# Shaping an antibody against a DUF493 domain-containing protein

The target is a DUF493 domain-containing protein from Lentisphaerota: MVHQPHNEQQLQFPLLWHGRLLTVAPGDDVAAAVEGIYGGMQLADGVIKRGRSSSGGKYQSWELHAQLPDRATMLALFAALEAIPGVKMLL

The starting antibody Fv, numbered sequentially along each chain: VH: EVKLVESGGGLGQPGGSLRLSCATSGFNFSFFALNWARQPPGKALEWLGFIETIFLGDTTEYSASVKGRFTISRDNSQGILYLQMNTLRAEDSATYYCARLQYGSFKYWGQGTSVTVSS VL: DVLMTQTPLSLPVSLGDQASISCRFSQSLLNSRRNKPFEWYLQKSGQSPKLLIYKASLRASGVPDRFSGSGSGTDFTLKISRVEAEDLGVYYCFQGLRKTFTFGGGTKLEIK

This is the structural model for those sequences.
Amino acid sequence: MVHQPHNEQQLQFPLLWHGRLLTVAPGDDVAAAVEGIYGGMQLADGVIKRGRSSSGGKYQSWELHAQLPDRATMLALFAALEAIPGVKMLL
Amino acid sequence: EVKLVESGGGLGQPGGSLRLSCATSGFNFSFFALNWARQPPGKALEWLGFIETIFLGDTTEYSASVKGRFTISRDNSQGILYLQMNTLRAEDSATYYCARLQYGSFKYWGQGTSVTVSS
Amino acid sequence: DVLMTQTPLSLPVSLGDQASISCRFSQSLLNSRRNKPFEWYLQKSGQSPKLLIYKASLRASGVPDRFSGSGSGTDFTLKISRVEAEDLGVYYCFQGLRKTFTFGGGTKLEIK
Repeated sequence: MVHQPHNEQQLQFPLLWHGRLLTVAPGDDVAAAVEGIYGGMQLADGVIKRGRSSSGGKYQSWELHAQLPDRATMLALFAALEAIPGVKMLL
Repeated sequence: EVKLVESGGGLGQPGGSLRLSCATSGFNFSFFALNWARQPPGKALEWLGFIETIFLGDTTEYSASVKGRFTISRDNSQGILYLQMNTLRAEDSATYYCARLQYGSFKYWGQGTSVTVSS
Repeated sequence: DVLMTQTPLSLPVSLGDQASISCRFSQSLLNSRRNKPFEWYLQKSGQSPKLLIYKASLRASGVPDRFSGSGSGTDFTLKISRVEAEDLGVYYCFQGLRKTFTFGGGTKLEIK
């Protein structure tokens, strides 16, 4: 799911965003792709850390943090992240 | 190790053309926005334009000083960035640099290639 | 138009002096609530520029702690607490808002 809307509440910006990517393991290029996206969107405080791999080693999780200035940036970031080859879910 | 190496500089004619290349290694080339800048002898640095990461559409932007005359492109399979310079002018004489962003800053620069446009 | 003014153009010093370089904008950077897309670069003779300070105040890797950056809005300052010979060269401020990337006019730090 790219986003989780709040029908009765709106997100407040700037937003300290925490998210997770789930990718096909090992995901050797994922960190570089996210760094490129953060750079292109001028998210200089953006962070990506390797998380846990799945039992059996099929999937790799990634912990993401960024300060998002507005909704348009958030939606563009989510779309770019989901376009990375091997991404299964953005949480 | 991230490396960027410019080439293709030299003597140009007013109204003519030159193409500069920036050979790269040590990073996922198409994943990052790549930039051109220049510096005339004894003068300040000037940003010229960029080509965006493939994840944000691989689009180009240019400074007003070169828009319509210069074109940025890249060969993702070879990891080479290009600057096509058309309708050359004497004021285009400069050292030309390619540069890569890291977290929004130009951390990686090439060594530069010199262009002289005779008057 | 947003005008960017870097001062001074030339800064003669003795080794060990404190140095201060200023960069000012005619209007505030619109991103003041987020990252400050403002940077300082040093270019030594015959070399490409090197990043010193990003986000107005953060030192790049390997930059000595005698360099400090400060400022927000319209006014930004680079200070060098004790100038050393390796610090000589031309300093550039840089405004990193997309599509309006701009270098300042430069400040030559040189021996008196």

All structures and binding effects here are computed, not measured.

## Heavy Y103 and the light-chain loops

Following heavy Y103→N / light R34→A / light N35→K / light L97→M, the complex shows essentially unchanged predicted binding, so the starting design remains the incumbent, the best so far and the basis of the next variant. Heavy Y103's hydrogen bond to target E35 disappears, as does light R34's contact with target P69. Neither seems essential.

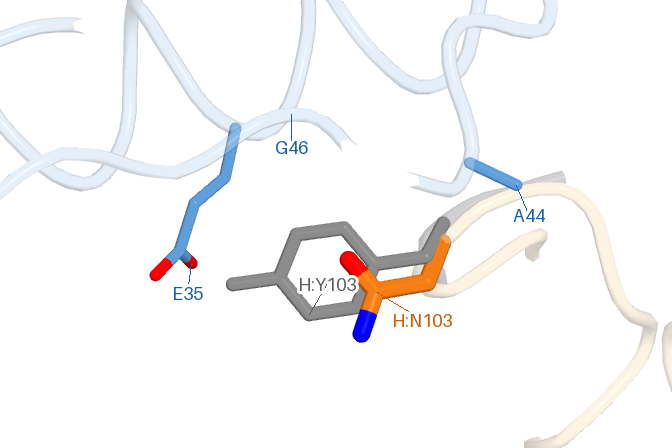
Heavy Y103→N near target E35, A44 and G46, with the old side chain gray, the new one orange and target residues blue. Dashes in these pictures mark polar contacts in a single prediction; a bond that most other predictions lack is treated as absent in the text.

The predicted effect of heavy F32→S / heavy Y103→M / light R33→N / light R98→E on binding is strongly negative, and no reliable complex emerges. In the incumbent, heavy F32 lies against target E35 and G36, while light R98 hydrogen-bonds to the backbone of target G40. Losing the ring or reversing the charge could each be costly.

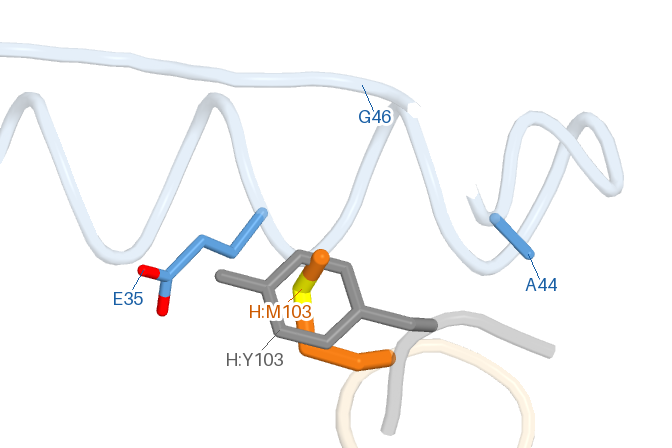
Heavy Y103→M near target E35, A44 and G46.

## The target helix from D29 to M41

The computed binding outcome for heavy F31→V / heavy T53→V / heavy F55→I / light R34→H, against the incumbent, is a large loss. The antibody's placement becomes uncertain. Heavy F31 normally covers target D29, A32 and A33, and heavy F55 covers target A33, I37, I84 and P85. Smaller, branched side chains may fill these mostly nonpolar surfaces poorly.

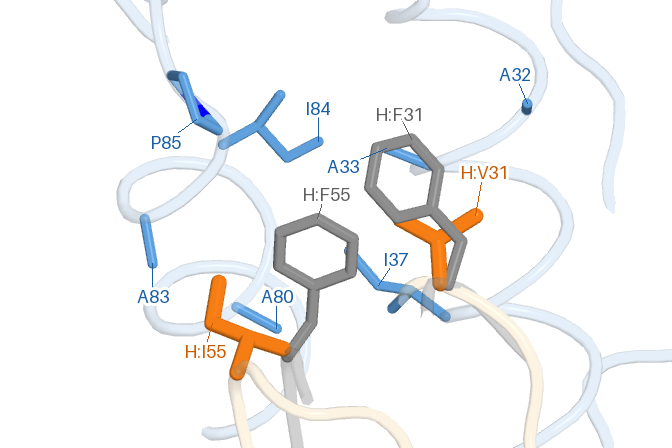
Heavy F55→I / heavy F31→V, overlaid on the earlier pose, with target A32, A33, I37, I84 and P85.

With heavy N28→K / heavy F31→Y / light R33→S / light P37→L, predicted binding improves, and all four substitutions carry forward. Heavy K28 replaces a hydrogen bond to target D29 with a salt bridge, while heavy Y31 keeps a ring over target A32 and A33. Light L37 reaches target Q42, where proline had no stable contact, and light S33 gives up only glancing ones. The charge pair and added packing are plausible contributors, though neither is tested alone.

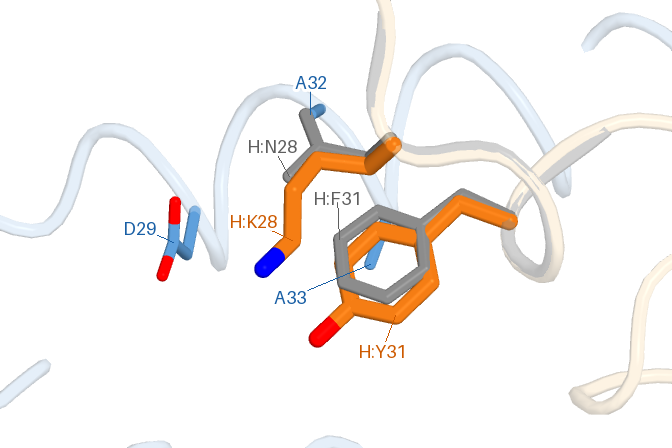
Heavy F31→Y / heavy N28→K beside target D29, A32 and A33.

## The hydrophobic patch under heavy F55 and L56

Introduced into the new incumbent, heavy F55→N / light K55→E / light L97→I / light F101→D gives a severely compromised predicted affinity, with no dependable pose. Polar asparagine probably suits the patch around target I37 and I84 poorly. Light K55 also pairs with target D45, which a glutamate would tend to repel.

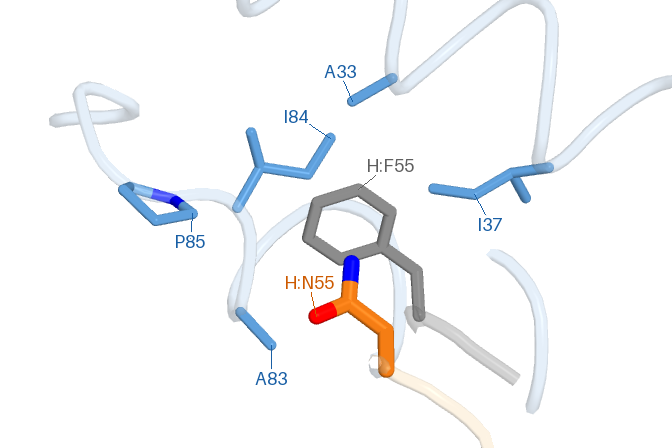
Heavy F55→N, overlaid on the earlier pose, with target A33, I37, I84 and P85.

Following heavy F55→W / heavy L56→W / light L37→H / light K55→T, the complex shows badly impaired modelled binding and an uncertain arrangement. Heavy L56 ordinarily rests on target G40 and M41, and two adjacent tryptophans may crowd that helix. Threonine also cannot replace light K55's salt bridge.

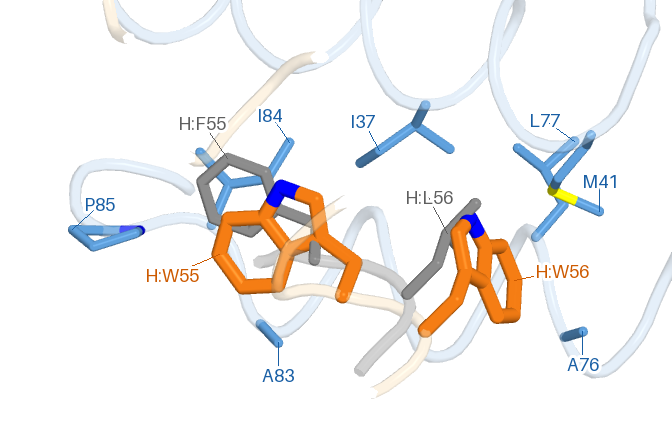
Heavy F55→W / heavy L56→W near target I37, M41, I84 and P85.

The expected effect of heavy Y31→Q / heavy L56→N / heavy L101→N / light K36→N on binding is sharply negative. Amides replace the ring over target A32 and A33 and the leucine over target G40 and M41. Lost nonpolar packing is a likely cause, but there is no trustworthy structure to check.

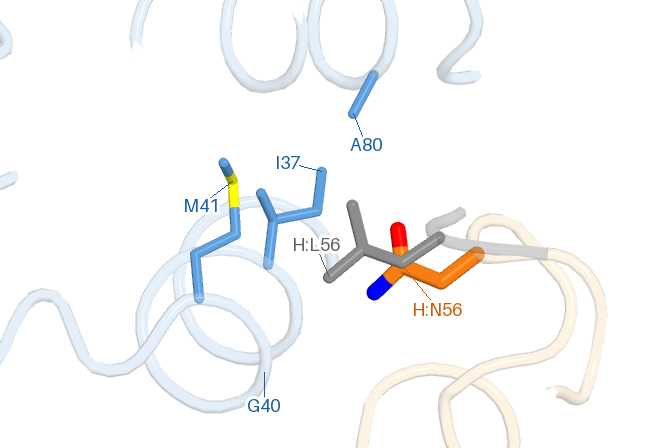
Heavy L56→N, overlaid on the earlier pose, with target I37, G40, M41 and A80.

## Around target E35 and the Q42 loop

Against the incumbent, the predicted binding outcome for heavy G104→T is a gain, and the substitution is kept. Glycine only grazes target G39 and Q42, whereas threonine settles against target Q42 and A44, apparently filling unused space. Elsewhere, heavy R100 gains a salt bridge to target E35, and heavy Y31 and F32 add contacts with target D29 and A32, respectively.

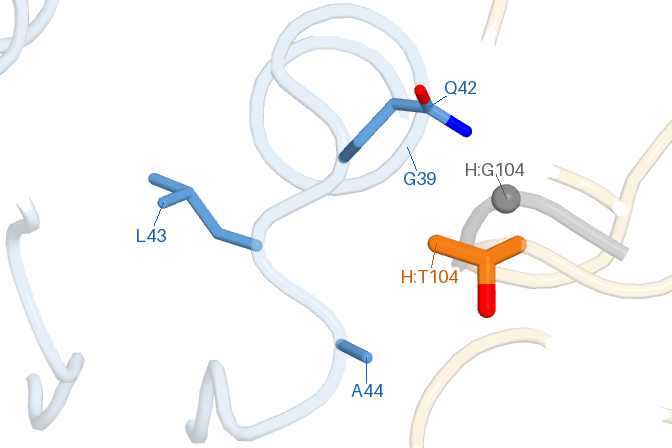
Heavy G104→T beside target G39, Q42, L43 and A44.

With heavy Y103→N, this time alone, modelled binding holds about steady, and the incumbent stays. The tyrosine now lies against target E35 and Y38, while asparagine merely brushes target E35 and G39. The ring appears to contribute little despite its size.

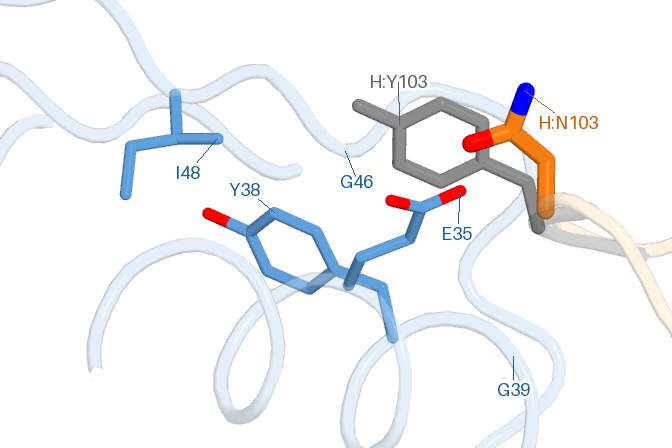
Heavy Y103→N near target E35, Y38 and G39.

Introduced into the antibody, light R98→Q gives a roughly conserved predicted affinity and is not adopted. Glutamine loses arginine's hydrogen bond to target G40 but keeps the backbone bond to target Q42, which needs no particular side chain. Light G96 loses its own bond to target Q42, though extra packing by heavy F55 and L101 may compensate.

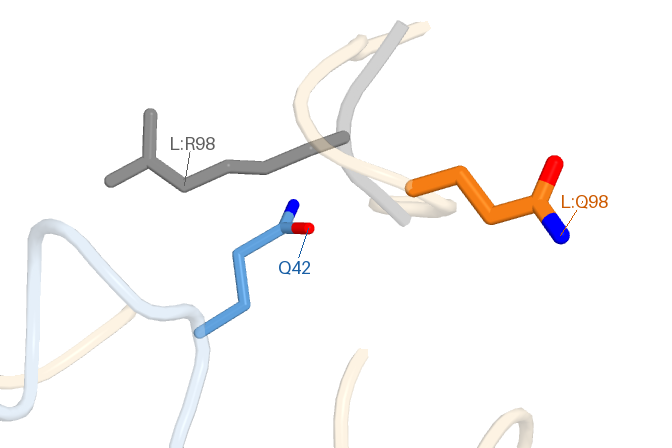
Light R98→Q beside target Q42, with the old antibody overlaid on the new pose.

## The helix face around target G36 and G40

Following heavy L56→T, the complex shows greatly impaired predicted binding. Leucine sits against target G40 and M41, but the shorter, more polar threonine only skims target M41 and A80. Heavy F32 and R100 also lose target E35, and light G96 loses its bond to target Q42. This lone substitution suggests that the site needs leucine's nonpolar reach.

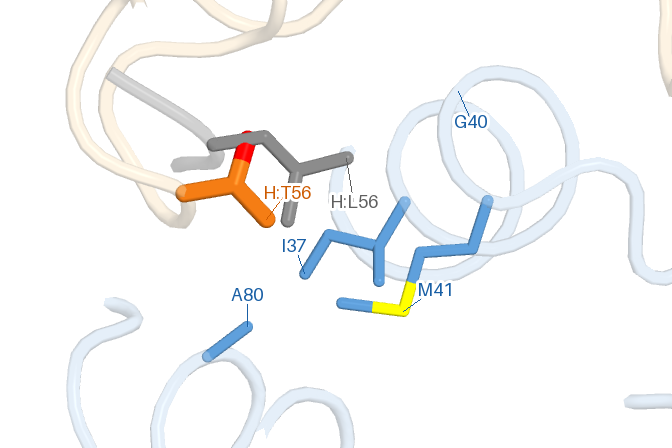
Heavy L56→T near target I37, G40, M41 and A80.

The computed effect of heavy F32→I / heavy T53→S / heavy Y103→F / light L37→M on binding is strongly negative. Heavy F103 and light M37 retain their predecessors' packing, but heavy I32 scarcely reaches target A32 and G36, and the salt bridges from heavy R100 and light K55 vanish. A flat ring may fit the exposed helix at target G36 better than a branched chain does.

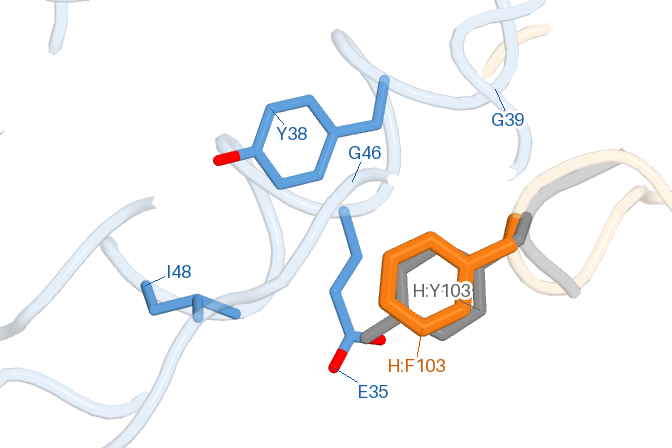
Heavy Y103→F near target E35, Y38 and G46.

The predicted binding outcome for heavy E52→N / heavy T53→N / light K36→N / light R98→Q is a wash against the incumbent, which stays. Heavy N52 and N53 hydrogen-bond to the backbone of target G40 and G36, respectively, where no side chain blocks access. Those gains may offset the loss of light K36's bonds to target D45 and Q67, and of light R98's bonds to target G40 and Q42.

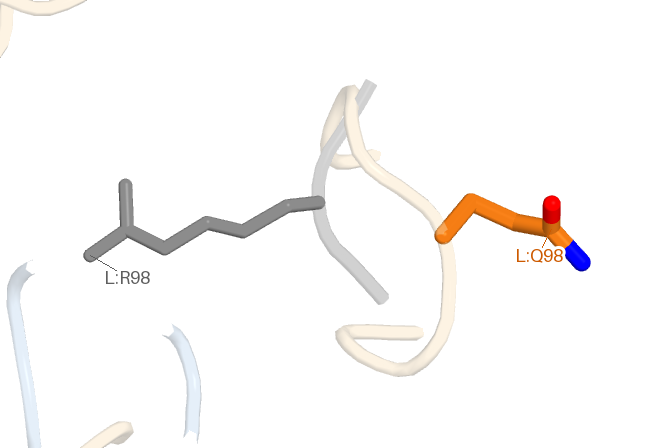
Light R98→Q, with the old antibody overlaid on the new pose and no target residue near enough to draw.

With heavy K28→T / heavy Y31→N / heavy F55→I / heavy R100→N, modelled binding weakens greatly. The salt bridges to target D29 and E35 disappear and the pose shifts. Heavy I55 sits on target A80, A83 and I84, without phenylalanine's hold on target A33 and I37. New hydrogen bonds from heavy S105 to target E35 apparently cannot make up the difference.

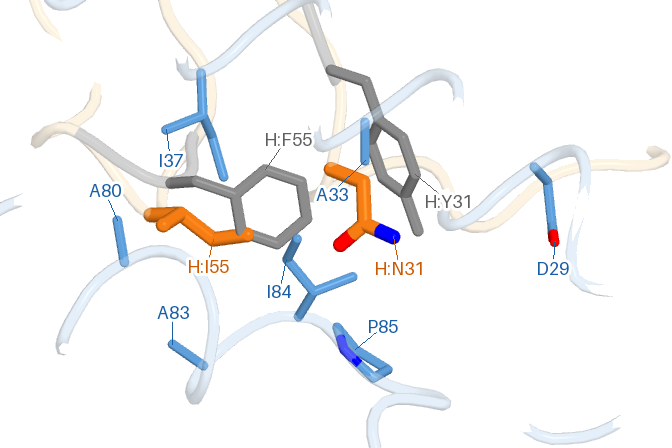
Heavy F55→I / heavy Y31→N near target D29, A33, I37, A80, A83 and I84.

## The target loop from Q42 to D45

Introduced into the incumbent, heavy T104→I gives a compromised predicted affinity. Both side chains contact target Q42 and A44, and the only loss is light G96's backbone bond to target Q42. Some neutral variants lose that bond too, so the contacts do not explain this result.

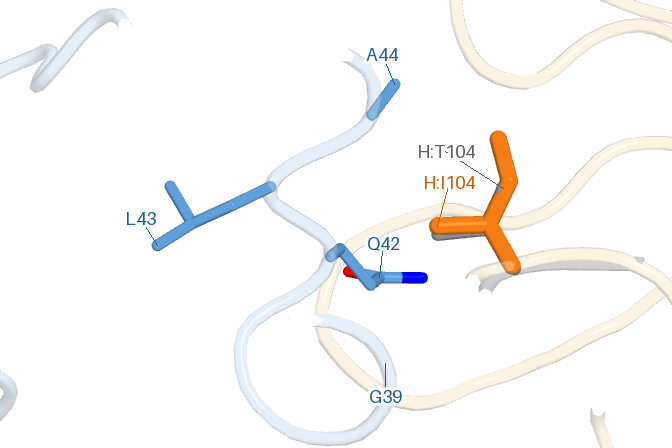
Heavy T104→I beside target G39, Q42, L43 and A44.

Following heavy F32→S / heavy F55→I / light L37→F / light K55→N, the complex shows severely impaired computed binding and no credible pose. Two rings leave the target helix, a bulkier residue replaces the leucine at target Q42, and the lysine that holds target A44 and D45 is gone. Any of these could contribute.

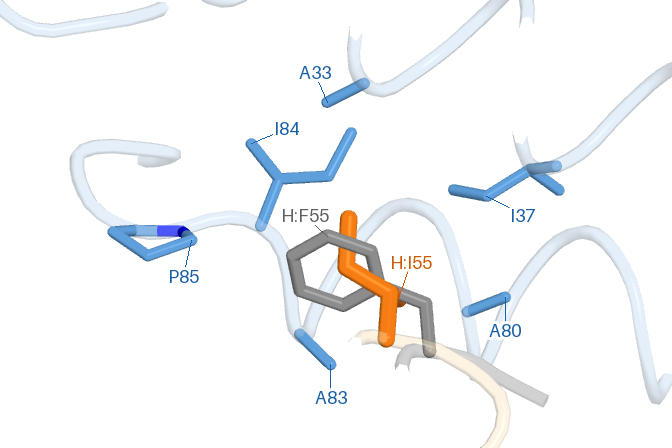
Heavy F55→I near target A33, I37, I84 and P85.

## The heavy-chain loops along the helix

The predicted effect of heavy K28→R / heavy Y31→S / light L37→G / light G96→D on binding is heavily negative, leaving the complex unresolved. Arginine preserves the charge that pairs with target D29, but serine and glycine remove packing surface. Light G96 approaches target Q42 through its backbone, so there may be little room for aspartate.

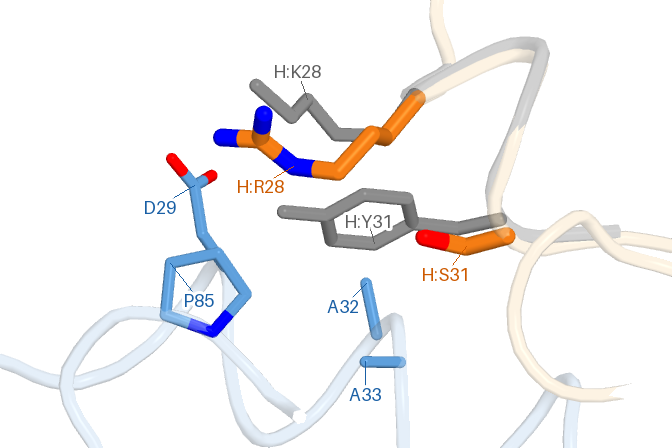
Heavy Y31→S / heavy K28→R, overlaid on the earlier pose, with target D29, A32, A33 and P85.

With heavy E52→N / heavy F55→Y / heavy Y103→V / light R98→Q, expected binding holds roughly steady, and the incumbent stays. Heavy Y55 keeps phenylalanine's contacts with target A33, I37, I84 and P85, suggesting that a similar ring is acceptable. Heavy N52 again bonds to the backbone of target G40, perhaps balancing lighter contacts from heavy V103 and light Q98 and the loss of heavy R100's salt bridge.

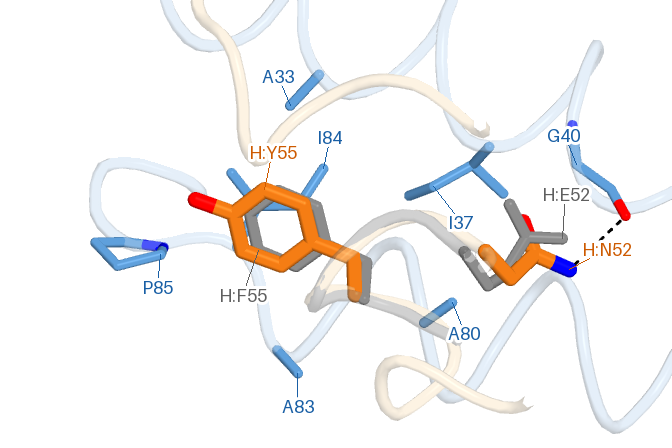
Heavy F55→Y / heavy E52→N near target A33, I37, G40, I84 and P85.

## The whole interface

The best design carries heavy N28→K / heavy F31→Y / heavy G104→T / light R33→S / light P37→L. It is predicted to bind far better than the start, with a confidently modelled interface.

Its sequence: VH: EVKLVESGGGLGQPGGSLRLSCATSGFKFSYFALNWARQPPGKALEWLGFIETIFLGDTTEYSASVKGRFTISRDNSQGILYLQMNTLRAEDSATYYCARLQYTSFKYWGQGTSVTVSS VL: DVLMTQTPLSLPVSLGDQASISCRFSQSLLNSSRNKLFEWYLQKSGQSPKLLIYKASLRASGVPDRFSGSGSGTDFTLKISRVEAEDLGVYYCFQGLRKTFTFGGGTKLEIK

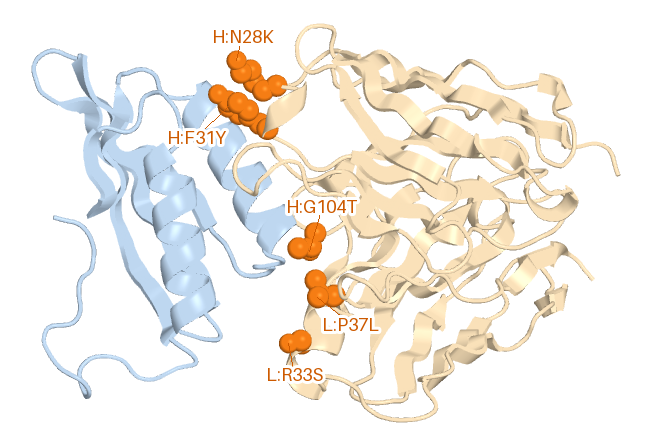
The final complex, with the target pale blue, the antibody pale orange and side chains that differ from the start as orange spheres.

The predictions favor nonpolar cover along the target helix: rings at heavy 31 and 32, phenylalanine or tyrosine at heavy 55, and leucine at heavy 56. At target Q42 and A44, they prefer threonine at heavy 104 to either glycine or isoleucine, with light L37 and G96 also meeting target Q42. They favor positive charges opposite the target's acids, with heavy K28 at target D29, heavy R100 at target E35 and light K55 at target D45. Of these preferences, only those at heavy 56 and 104 rest on single substitutions.

Heavy 103 and light 98 look more forgiving, accepting asparagine and glutamine, respectively. The predictions argue against a short polar residue at heavy 56 and, more tentatively, against removing the rings at heavy 31, 32 and 55, crowding the hydrophobic patch with tryptophans, or giving up the positive charge at light 55.